The target was ferredoxin, a small iron-sulfur protein that carries electrons.

Target sequence: MTGDLTVDRDRCMGSGQCTFYAPKTFDLDDMSIAIVIDDHGDADDKIQMAIDVCPTRALARAAHTQNESD

The starting design was a helical minibinder of 77 residues: SPHFSKEGFTEEDQVLMVMMFERDAKQGYKEGGADGVRKVADEYLAMVKEVADKKTLKKFERMLNNWKKKPKMAALL

Predicted starting complex, target first:
């Protein structure tokens, strides 16, 4: 279930909600755009809640493959 | 000096405050557009100031000030 997290910088308007829902995973940069500071910073349910509540749908999981051999 | 216990304004309380802000901002936008959102943001800033330490208040100020700058985000809530 866990994958790399992505931020669509064109969609993100700096609502800042993700920094509360998953505070160890997301922060805002100097332009108030969400950034991923740790893909595994919070429990998956907190990260999913941050994704689900984002009003601009700027946050997503990058479903590449579940290959974590390294 | 008085301060809340480490359980006074918890991470869970902060998430609840954000959820309540989201609901109130949506309603504020419906009632008064951009000005409605700014009024709600100011009300939440005042409430957070009464319960939060300096670090938490600064975090809420960052979010709520962004909402005051871009109140049309409330149309997407």
């Amino acid at each position: 279930m866990t994958g790399d997290l992505t931020v669509d910088r064109d969609r993100c308007m700096g609502s800042g909600q993700c920094t509360f829902y998953a505070p160890k995973t997301f922060d805002l940069d100097d332009m108030s755009i969400a950034i991923v500071i740790d893909d595994h910073g919070d429990a998956d349910d907190k990260i999913q809640m941050a994704i689900d509540v984002c009003p601009t749908r700027a946050l997503a999981r990058a479903a590449h493959t579940q290959n974590e051999s390294d | 000096s008085p301060h809340f216990s480490k359980e006074g304004f918890t991470e869970e309380d902060q998430v609840l405050m954000v959820m309540m802000f989201e609901r109130d901002a949506k309603q504020g936008y419906k009632e008064g557009g951009a000005d409605g959102v700014r009024k709600v943001a100011d009300e939440y800033l005042a409430m957070v100031k009464e319960v939060a330490d300096k670090k938490t208040l600064k975090k809420f100020e960052r979010m709520l000030n962004n909402w005051k700058k871009k109140p049309k985000m409330a149309a997407l809530l």

The site on ferredoxin included a loop from M13 to G16 and the adjoining helical residues Q17, T19, F20 and Y21. Around them lay the strand residues D27, L28 and S32, the helical residues K46 and V53, and the loop residues P23, P55 and T56. The binder faced this surface mainly with helices 1, 3 and 4.

Each trial made one substitution in the running best and was judged against it. All structures and effects described here were predicted by a model, and none was checked by experiment.

Trial 1 made the substitution E22->P in helix 1, where the glutamate had formed hydrogen bonds with target Q17 and Y21. The predicted effect was strongly negative. The model could no longer place the binder reliably on the target. Proline cannot make those bonds and tends to break helices, and either problem may have contributed.

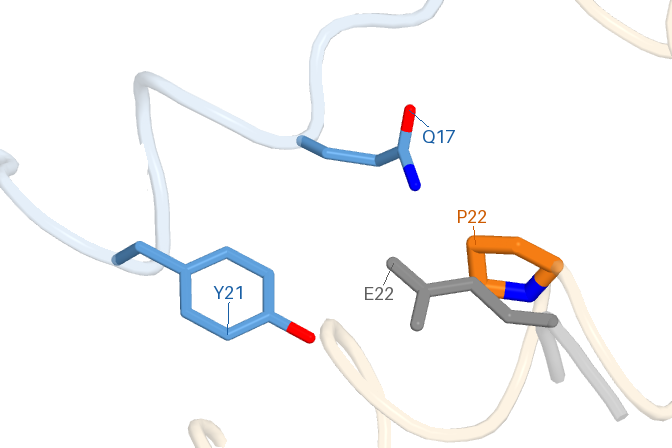
E22->P overlaid on the earlier design's pose, with the old side chain in gray, the new one in orange, and target Q17 and Y21 in blue. Here and below, any dashes link polar atoms that lie close in one sampled model; the discussion ignores those that don't recur across predictions.

In trial 2, V18->L changed a helix 1 valine that sat against target Q17, F20 and Y21. The substitution was expected to reduce affinity. Leucine reached the same residues, but binder M19 lost its contact with target Y21, which suggested that the longer side chain disturbed an already close fit.

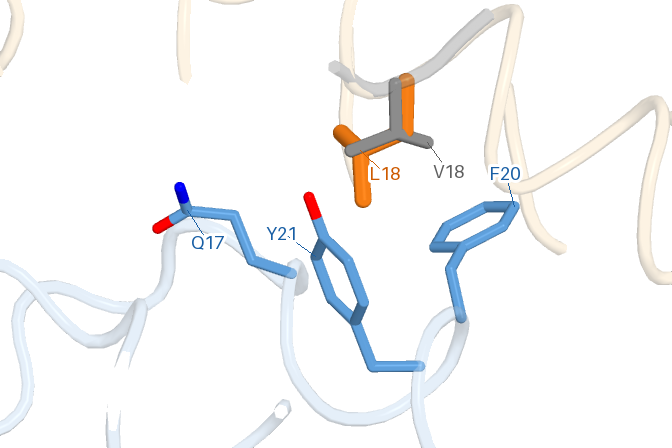
V18->L beside target Q17, F20 and Y21.

Trial 3 moved to helix 4 with L76->F, at a leucine resting on target P55 and T56. This was predicted to be neutral, and the starting design remained the running best. Phenylalanine touched P55 but not T56, so the larger ring apparently fitted without adding anything useful.

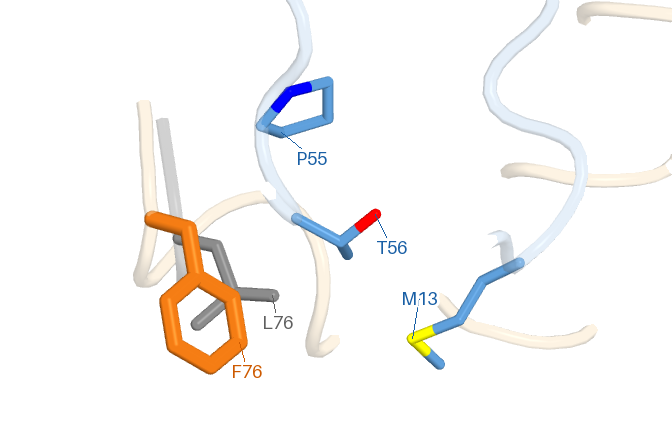
L76->F near target M13, P55 and T56.

Trial 4 introduced M73->L, also in helix 4, where methionine had lain against target M13 and S15. The change was predicted to be beneficial, and it entered the running best. Leucine kept those contacts and reached target P55, while binder W67 gained a contact with target Q17. A branched, less flexible hydrophobic side chain may have settled better between these target loops.

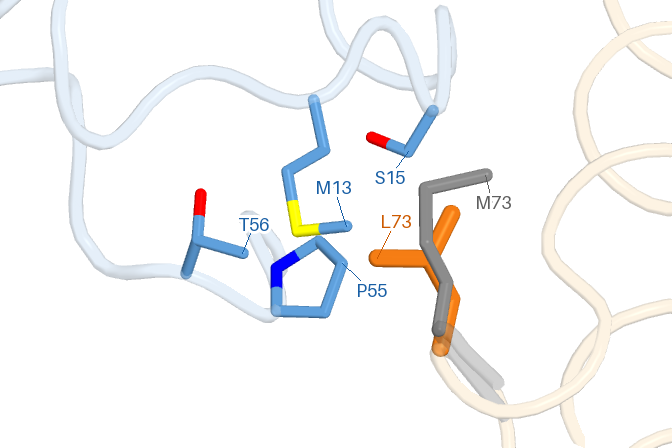
M73->L among target M13, S15, P55 and T56.

Trial 5 tested E22->D, shortening the helix 1 glutamate that both touched and hydrogen-bonded to target Q17 and Y21. By the model, this variant was far less likely to bind. Aspartate held on to Q17 but lost Y21. Farther away, binder L73 lost target S15 and P55, while binder L77 picked up P55. Since the charge was unchanged, the reach of glutamate probably mattered.

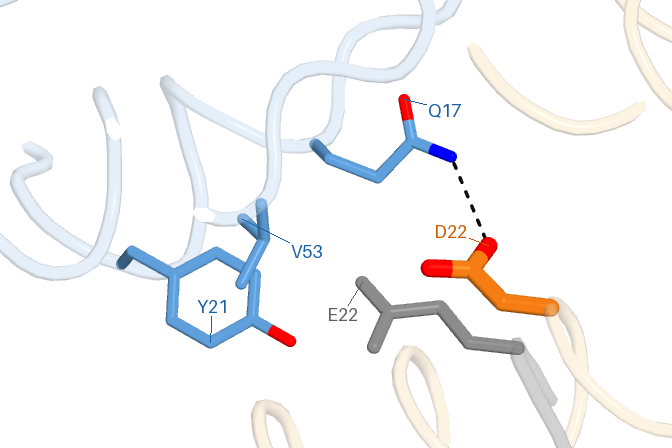
E22->D with target Q17, Y21 and V53.

In trial 6, F60->Y added a hydroxyl to a helix 3 ring that leaned on target F20. The substitution was predicted to be highly damaging. Tyrosine still met F20, but binder W67 lost its hydrogen bond to the backbone of target S15, and binder L73 also parted from S15. Making room for the polar group may have shifted the binder's packing.

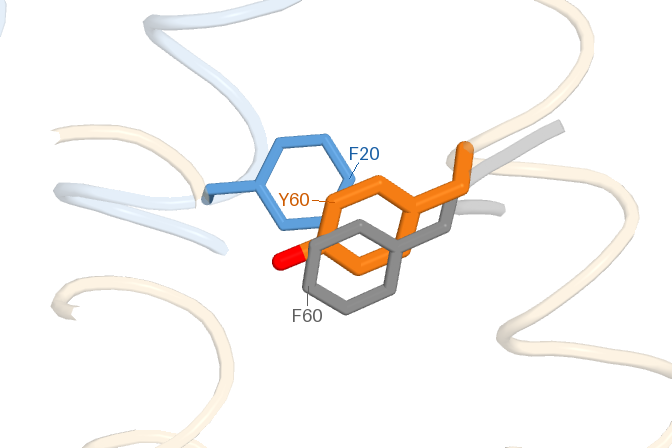
F60->Y next to target F20.

Trial 7 made W67->Y in helix 3. The tryptophan had donated a hydrogen bond to the backbone of target S15 and touched target S15, Q17 and P55. Here the predicted effect was negative. Tyrosine still touched S15 and Q17, but it lost P55 and bonded to Q17 instead of S15. Among other rearrangements, binder N66 gained a bond to the backbone of target M13, and binder R62 lost its salt bridge with target D27. The smaller ring seemed unable to span the site as the indole had.

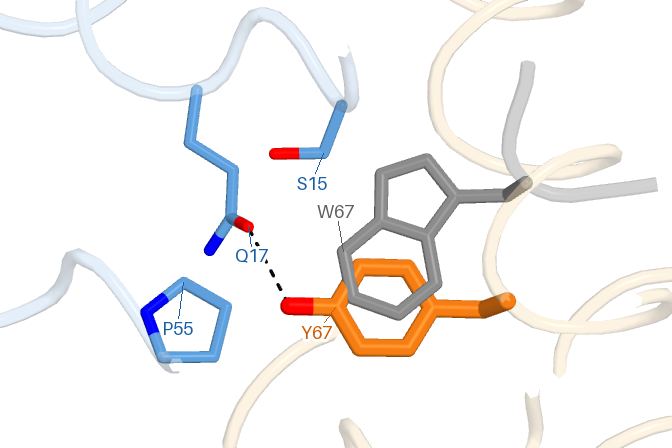
W67->Y with target S15, Q17 and P55.

Trial 8, R62->M, replaced the helix 3 arginine that paired with target D27 and lay against target L28. This was expected to reduce affinity sharply. No dependable bound arrangement emerged, so new contacts could not be assigned. Methionine is long but uncharged, which made loss of the salt bridge a plausible cause.

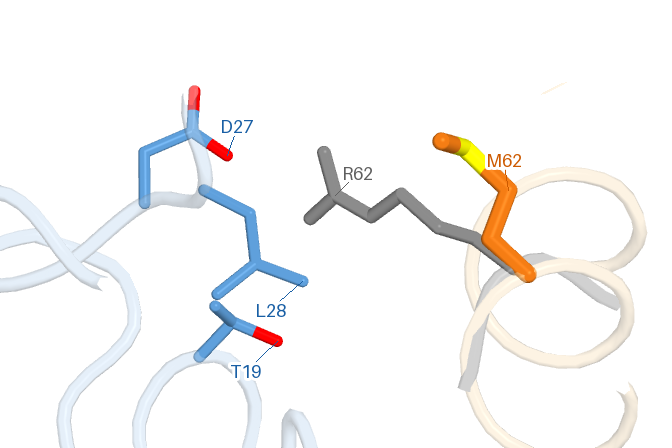
R62->M overlaid on the earlier design's pose, with target T19, D27 and L28.

In trial 9, D13->S altered a helix 1 residue that had no lasting contact with ferredoxin. The model rated the variant less likely to bind. Serine made no stable contact either, yet binder W67 lost target Q17 and binder L73 lost target P55. The effect was presumably indirect, and the contacts did not reveal its route.

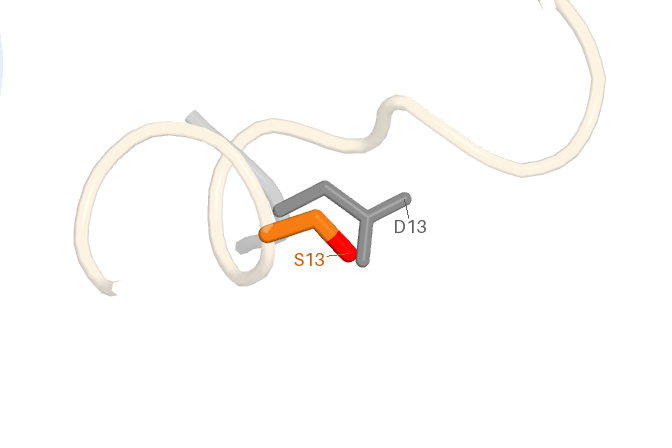
D13->S on the binder, with no target residue near enough to show.

Trial 10 examined L76->K in helix 4, where the leucine of the running best touched target P55. The substitution was predicted to be severely deleterious. Lysine still reached P55, and binder R62 gained a hydrogen bond to the backbone of target D29, but binder L73 lost P55. Given that phenylalanine had been tolerated, this proline surface appeared to prefer a nonpolar partner.

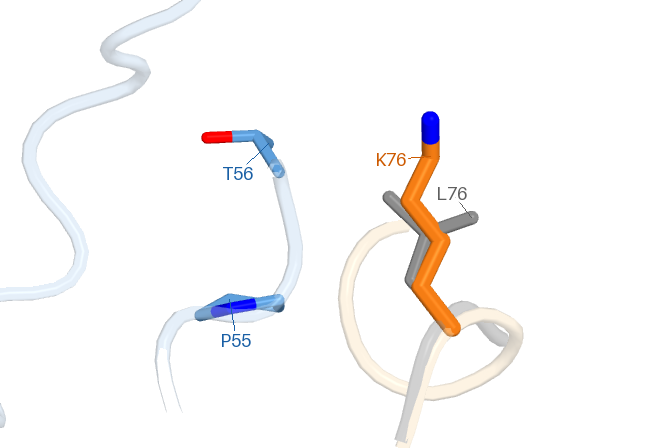
L76->K beside target P55 and T56.

Trial 11 applied L77->N to the binder's C-terminal residue, which only grazed target Q17. The predicted effect was large and negative. Asparagine made no persistent target contact, but so small a loss hardly explained the result. The leucine may have supported the binder's own hydrophobic packing.

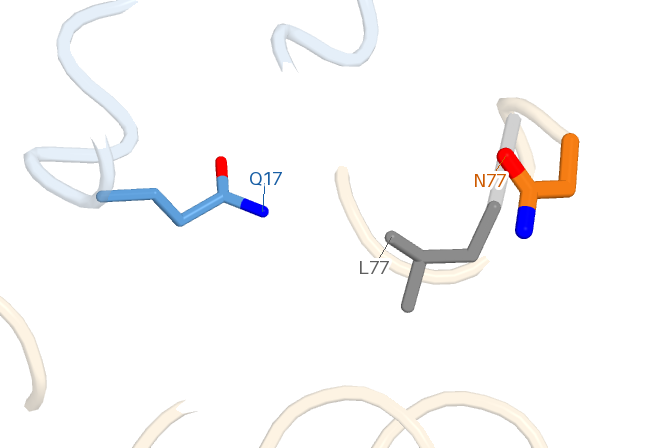
L77->N near target Q17.

In trial 12, R62->T put a short polar side chain in place of the arginine that engaged target D27 and L28. Binding became much less likely, by the model. Threonine only brushed target L28 and S32, and the salt bridge was gone. Binder L76 gained target T56, but binder E22, W67 and L73 all gave up interactions, including the tryptophan's bond to the backbone of target S15. Threonine probably lacked both the length and the charge to secure this edge of the site.

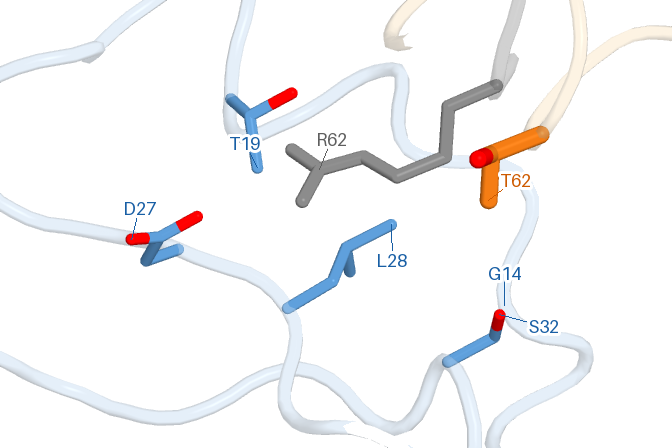
R62->T with target G14, T19, D27, L28 and S32.

Trial 13 introduced K70->H in the loop between helices 3 and 4, where lysine had touched target M13 and hydrogen-bonded to its backbone. The substitution was expected to enhance affinity, and it joined M73->L in the running best. Histidine stayed against M13 without the hydrogen bond. Its compact ring may have suited the methionine better than a flexible charged chain, although the contacts alone did not account for the gain.

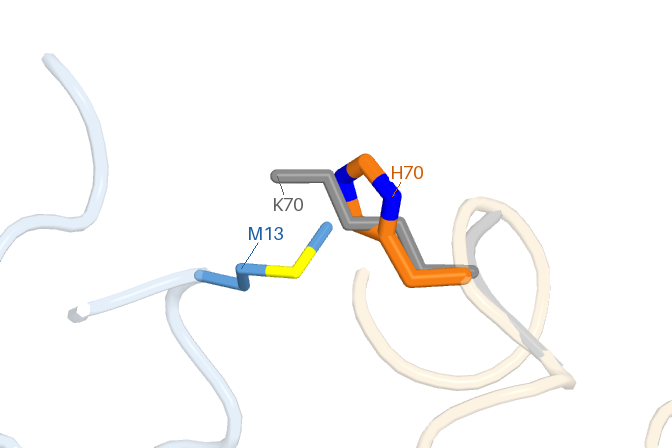
K70->H next to target M13.

Trial 14 made E11->H in helix 1. This glutamate had formed a salt bridge with target K46 in the starting design, but in the running best it only skimmed target P23. The change was predicted to be deleterious. Histidine sat more fully against P23, so closer contact did not guarantee a better design. Removing a negative charge near K46 may have cost more than the packing returned.

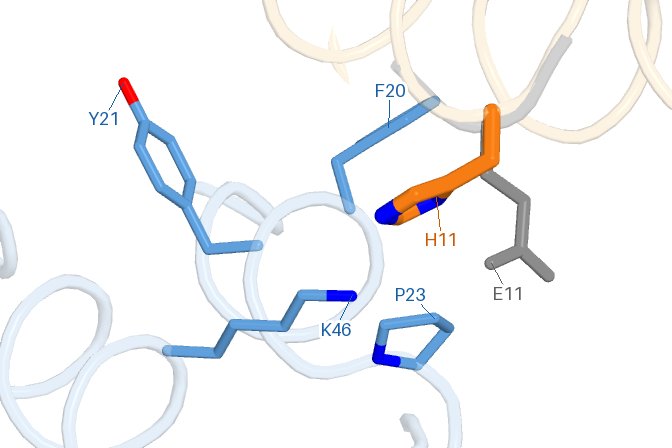
E11->H with target F20, Y21, P23 and K46.

In trial 15, G8->N changed a glycine in the loop before helix 1 that had no regular contact with the target. The predicted effect was positive, and the variant became the running best. Asparagine did not engage the target either, leaving the gain unexplained by contacts. One possibility was that replacing glycine steadied the loop.

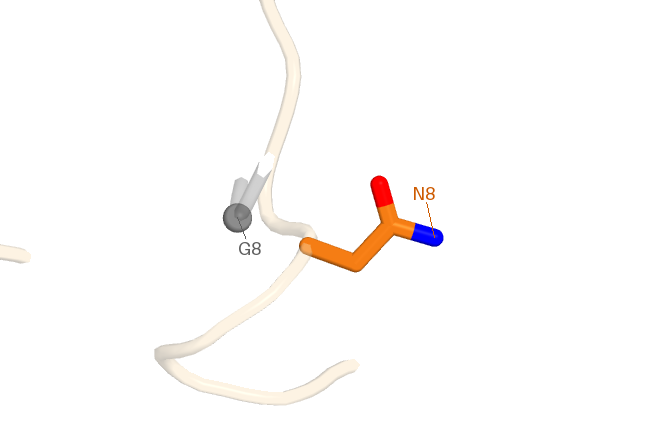
G8->N on the binder, with no target residue near enough to show.

Trial 16 tested R62->H, with the helix 3 arginine still paired with target D27 and resting on target L28. This was predicted to be very damaging, and arginine was retained. Histidine touched target L28 and S32 and hydrogen-bonded to S32, but it made no salt bridge, and binder Q14 lost target F20. As with methionine and threonine, the likely shortcoming was the absence of a positive charge that could reach D27.

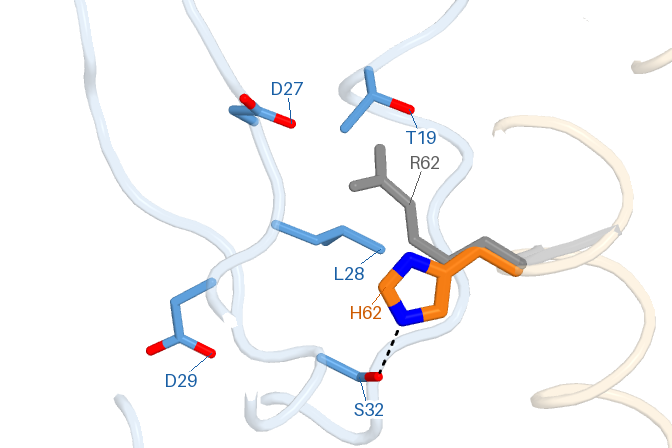
R62->H among target T19, D27, L28, D29 and S32.

The best design overall carried M73->L, K70->H and G8->N. By the model, it was far more likely to bind than the starting design, and its interface was predicted with confidence.

Final sequence: SPHFSKENFTEEDQVLMVMMFERDAKQGYKEGGADGVRKVADEYLAMVKEVADKKTLKKFERMLNNWKKHPKLAALL

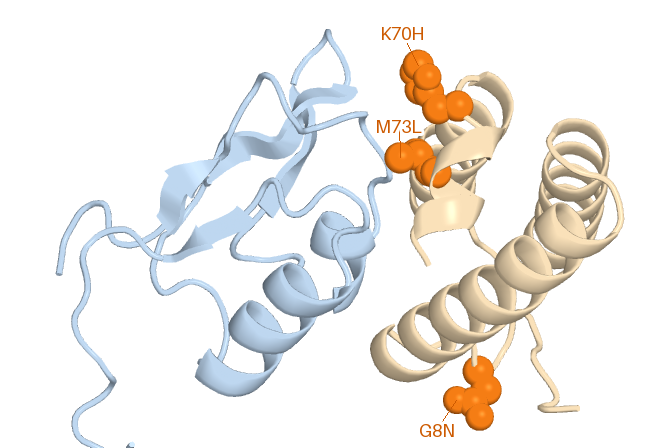
The final complex, with ferredoxin in pale blue, the binder in pale orange, and the side chains that differ from the start as orange spheres.

Taken together, the predictions favored a largely hydrophobic interface secured by long polar side chains. On the binder, they favored arginine at 62 for target D27, glutamate at 22 for target Q17 and Y21, and tryptophan at 67 for the target's S15 backbone and P55. Glutamate was also preferred at binder position 11, which again paired with target K46 in the final design. Around target F20 and Y21, the preference was for a small valine at binder position 18 and a ring without a hydroxyl at 60. Binder Q14, V15, M19, K59, M63 and N66 also lined the interface, but they were never varied.

At the target's M13 and P55 loops, the predictions favored binder histidine at 70, leucine at 73 and a nonpolar residue at 76. They also favored asparagine at 8 and leucine at 77, along with aspartate at 13, although these binder residues made little or no contact. They weighed against proline in the middle of helix 1, shortening or neutralizing binder E22 and R62, enlarging binder V18, and adding polarity at binder positions 60, 76 and 77.